Scientist: A lone methionine sits on a helix in the site we are considering on our target, PqqA binding protein. The binder is a nanobody, numbered sequentially along its chain.

The target sequence is: MAGPRHISVSEASRPVLPRHAKLKYDETREVWVILAPERVLAPDEIAVEVLQLCNGERSVGDVSDQLAAKYAAPREAILTDVIAMLQDLADKGFLTEAREKTS

The starting nanobody is: EVQLVESGGGVVQPGRSLRLSCAASGFLISLYTMHWVRQAPGKGLEWIGNIDARGNTDYNPSLKSLVTISRDDSTNTLYLQMNSLRAEDTAIYYCARSKLGLNSMDFGYWGKGTLVTVSS

Colleague: All the structures and binding effects we discuss are computed, and none is measured. Each candidate is made from the best design so far, the incumbent, and compared with it.

Scientist: What does S98Q in the binder's CDR3 do?

Colleague: The modelled interface improves greatly. The start has no reliable placement on the target, whereas this candidate does, with Q98 just grazing target D44. So light a contact hardly explains the gain. This becomes the incumbent.

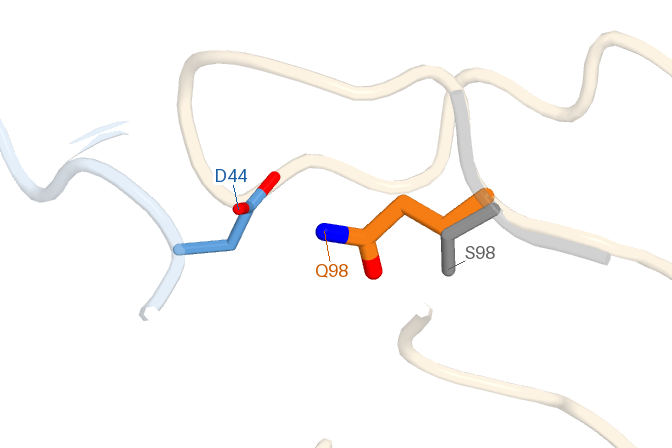
S98Q beside target D44, with the old side chain gray, the new one orange and the target blue. In every panel, a dashed line is a polar contact in that particular model; the text goes by what most predictions agree on, which may be fewer bonds.

Scientist: And N103Y, further along that loop?

Colleague: Predicted binding is sharply reduced. N103 hydrogen-bonds to the backbone of target A42 and P43 and rests against A42 and D44. With tyrosine, no convincing binding mode emerges, perhaps because the ring cannot fit where the backbones meet. N103 stays.

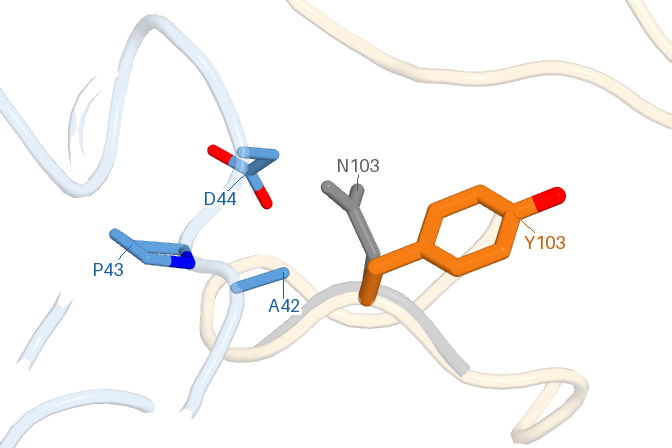
N103Y with target A42, P43 and D44.

Scientist: What about Y32H in CDR1 together with D52N in CDR2?

Colleague: The pair is predicted to be helpful, and both edits carry forward. Y32 hydrogen-bonds and packs against target D81, which H32 only brushes. D52 has no stable contact, while N52 hydrogen-bonds and packs against target E45. Binder A53 also gains contact with target I46, though binder R54 loses its salt bridge to E45. A neutral amide plausibly suits that acidic neighbor better, but neither edit can take the credit alone.

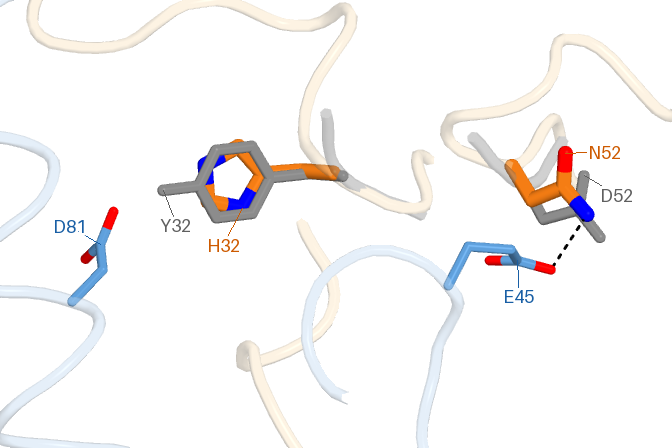
Y32H and D52N with target E45 and D81.

Scientist: Suppose H32Y restores the tyrosine, alongside Q98E.

Colleague: The modelled interface deteriorates, so the incumbent stands. Y32 recovers its contacts with target D81, but E98 puts a negative charge near target D44, and binder A53 loses target I46. Repulsion may contribute, though this candidate cannot separate the edits.

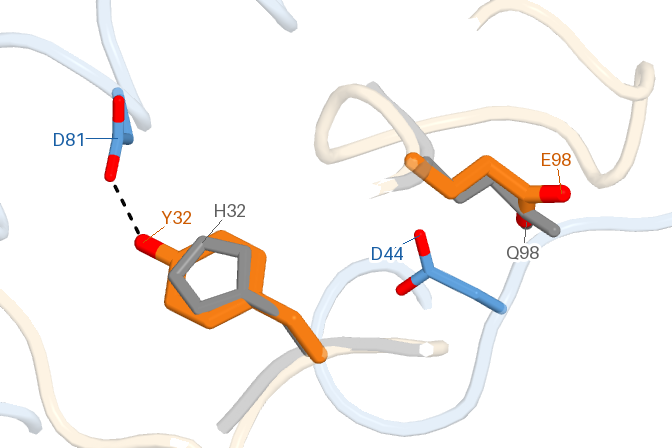
H32Y and Q98E with target D44 and D81.

Scientist: How do L100V and L102F fare together in CDR3?

Colleague: They are predicted to be very harmful. L100 nestles against target I46, A47, D81, V82 and that methionine, M85, while L102 lies against target L41, P43 and L89. The candidate has no dependable placement. Shortening one leucine and enlarging the other may spoil the fit to this largely hydrophobic surface.

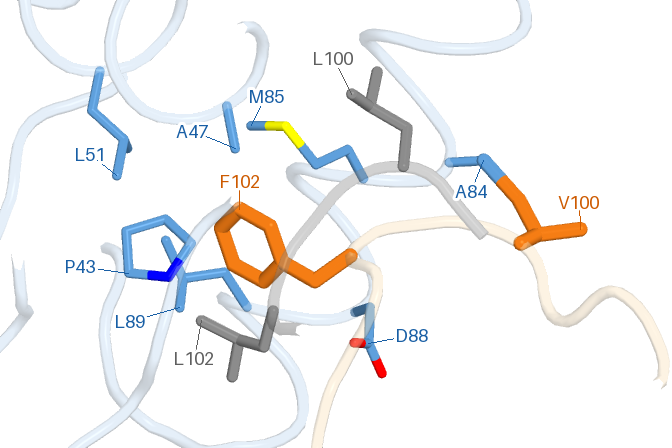
L100V and L102F amid target residues including P43, A47, M85 and L89.

Scientist: What happens with L28Y in CDR1?

Colleague: Predicted binding is greatly reduced. L28 sits against target A73, and with tyrosine the nanobody's position becomes uncertain. That small nonpolar contact may not accommodate a large ring with a polar tip.

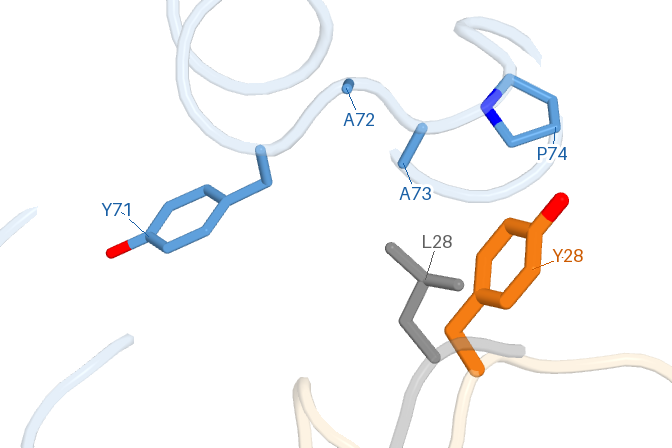
L28Y with target Y71, A72, A73 and P74.

Scientist: And L31F, nearby?

Colleague: It is predicted to be harmful. F31 keeps leucine's contacts with target I46 and Y71 and adds I78, D81 and V82. Binder K99 gains a salt bridge to target D88 but also approaches the like-charged K92. Meanwhile, binder L28 loses target A73, binder L100 loses target A47, and binder R97 loses its salt bridge to D81. The ring seems to win contacts by displacing its neighbors.

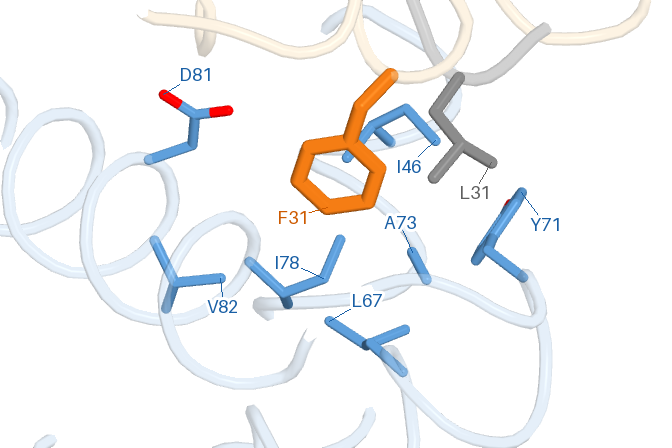
L31F among target residues including I46, Y71, I78, D81 and V82.

Scientist: What does L102F do by itself?

Colleague: The modelled interface deteriorates badly. Leucine's packing against target L41, P43 and L89 gives way to no reliable arrangement, even with binder L100 intact. Both side chains are hydrophobic, so size or shape probably matters here.

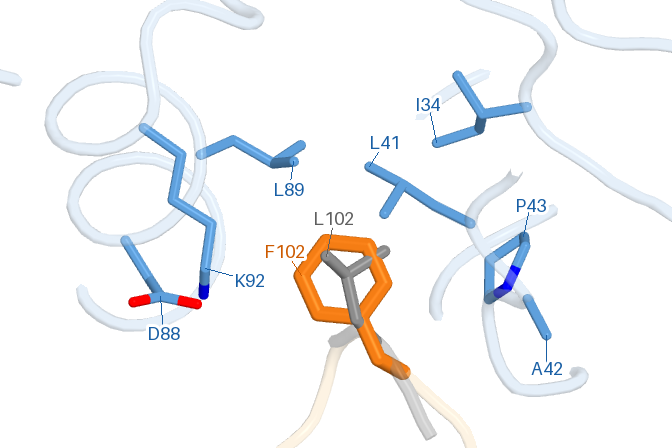
L102F with target residues including L41, P43 and L89.

Scientist: How does N103Y behave now that the incumbent carries H32 and N52?

Colleague: Again it is predicted to be very harmful. N103 still bonds to the backbone of target A42 and P43 and touches D44, and tyrosine again leaves the placement unresolved. The difficulty appears local to this position.

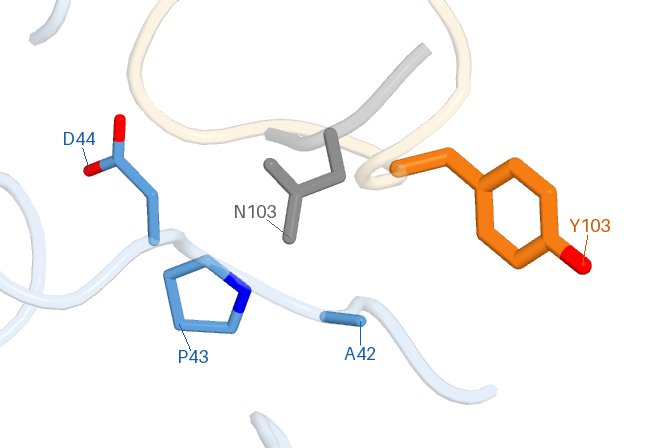
N103Y beside target A42, P43 and D44.

Scientist: Consider L31V in CDR1 with G101Y in CDR3.

Colleague: Predicted binding is much reduced. In the incumbent, L31 contacts target I46 and Y71, and G101 uses its backbone to hydrogen-bond with target D44, including D44's own backbone. The candidate finds no convincing position. Lost reach at 31 or added bulk at 101 could be responsible.

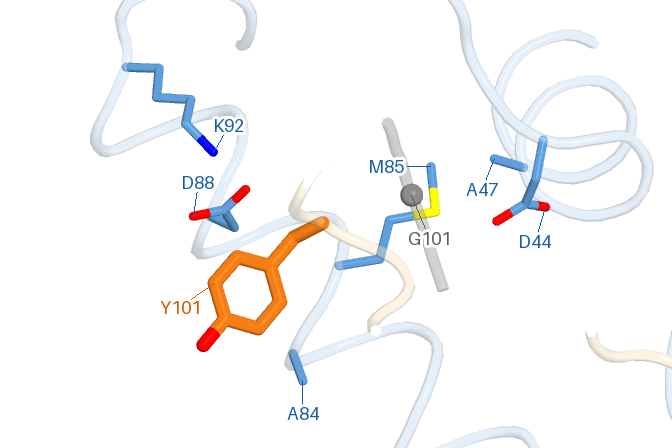
G101Y, with the variant laid onto the earlier design's pose, near target D44, A47, M85 and D88.

Scientist: And H32D with G101F?

Colleague: Here too the modelled interface deteriorates severely. H32 only skims target D81, while G101 bonds to target D44, and replacing both leaves no trustworthy complex. Aspartate might repel D81 and phenylalanine might crowd the loop, but their effects are entangled.

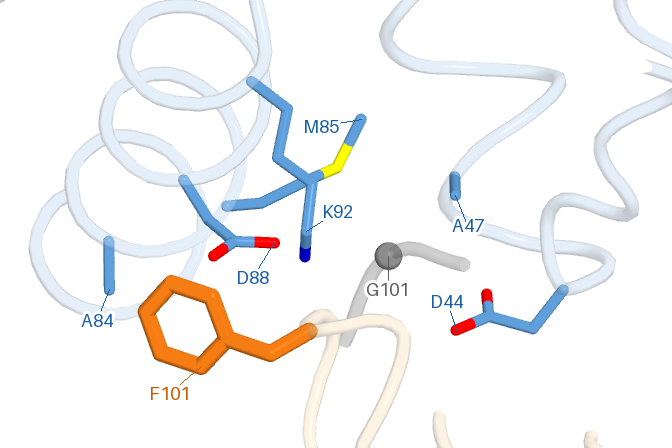
G101F, with the variant laid onto the earlier design's pose, near target D44, A47, M85 and D88.

Scientist: What about G101Y alone?

Colleague: That edit suffices to reduce predicted binding greatly. The glycine version bonds to target D44, whereas the tyrosine version cannot be placed reliably. Having no side chain probably lets glycine bring the backbone close, which also fits the phenylalanine result.

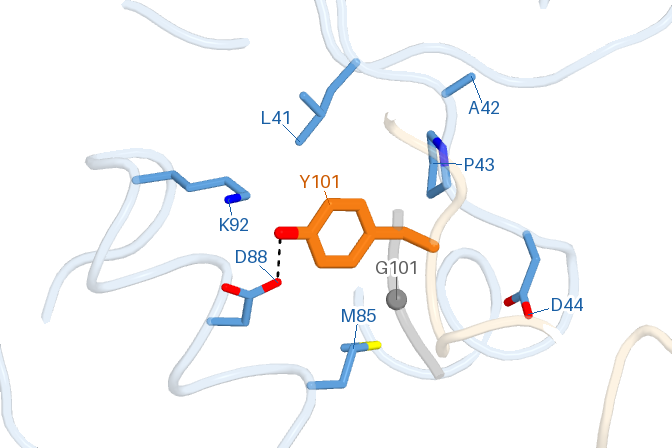
G101Y with target residues including P43, D44 and M85.

Scientist: And Q98E alone?

Colleague: It is predicted to be harmful, so Q98 stays. The glutamine's light touch on target D44 disappears, E98 makes no lasting contact, and binder A53 again loses target I46. An acid may be unwelcome near D44, although this model shows no direct charge clash.

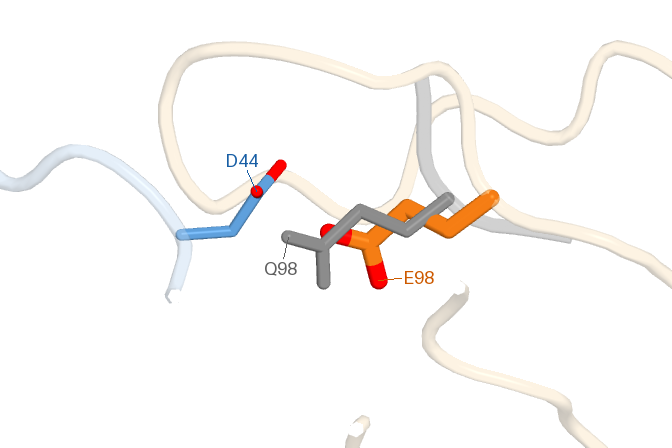
Q98E with target D44.

Scientist: What does G108D in CDR3 do?

Colleague: The modelled interface improves, and this candidate becomes the incumbent. G108 has no stable target contact, and D108 lies near target D81, a pairing of like charges that would normally be unfavorable. The contacts do not explain the gain.

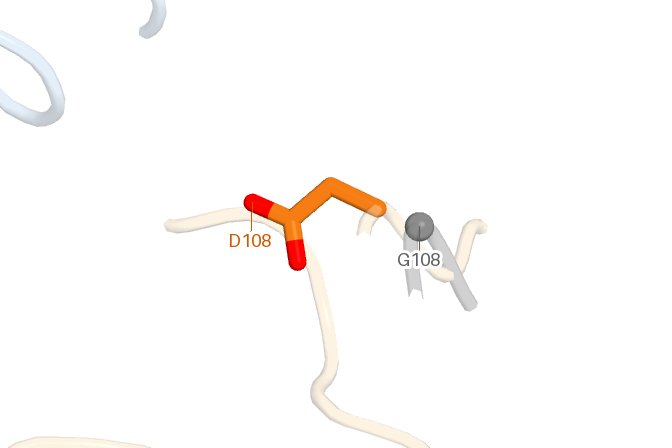
G108D, with no target residue close enough to be drawn.

Scientist: How about R97Y in the same loop?

Colleague: Predicted binding is sharply reduced. R97 forms a salt bridge with target D81, and the tyrosine candidate has no settled binding mode. Losing the positive charge is a likely cause, though the ring's shape could also matter.

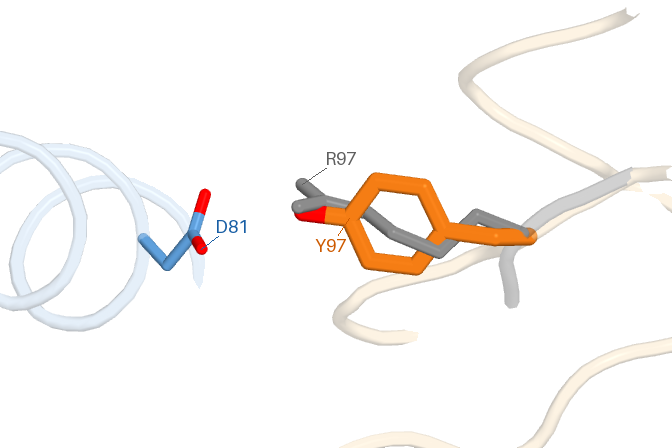
R97Y, with the variant laid onto the earlier design's pose, beside target D81.

Scientist: And L100F?

Colleague: It is predicted to be very harmful. F100 retains leucine's contacts with target I46, D81 and M85 but loses A47. A flat ring may fit less snugly than a branched chain, although that modest change in contacts does not fully account for so large a drop.

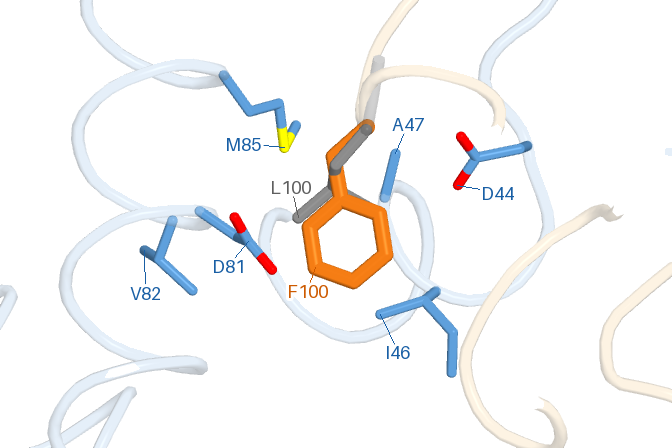
L100F with target D44, I46, A47, D81, V82 and M85.

Scientist: Which design comes out best overall?

Colleague: The one carrying Y32H, D52N, S98Q and G108D, whose predicted binding is greatly improved over the start.

Its sequence is: EVQLVESGGGVVQPGRSLRLSCAASGFLISLHTMHWVRQAPGKGLEWIGNINARGNTDYNPSLKSLVTISRDDSTNTLYLQMNSLRAEDTAIYYCARQKLGLNSMDFDYWGKGTLVTVSS

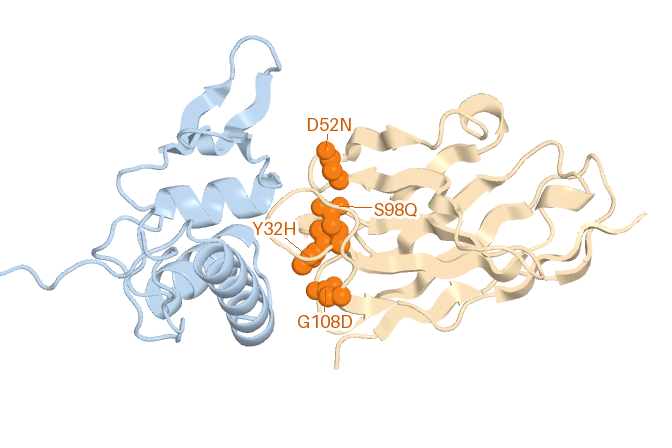
The whole final complex, with the target pale blue, the binder pale orange and side chains that differ from the start as orange spheres.

Scientist: So what does this target want from a binder?

Colleague: The predictions favor leucines on its hydrophobic patches: binder L100 against target I46, A47 and M85, L102 against target L41, P43 and L89, L31 against target I46 and Y71, and L28 against target A73. They favor compact residues where the backbones pair, with binder G101 bonding to target D44 and binder N103 to target A42. Arginines meet the acids: binder R97 bridges to target D81, and in the final model binder R54 again bridges to target E45.

Around that core, they favor binder Q98 over serine or glutamate, H32 and N52 as a pair, and D108 for reasons that remain unclear. They argue against trading R97 for tyrosine, and against aromatic rings at binder positions 28, 31 and 100 through 103, even where a ring touches more of the target.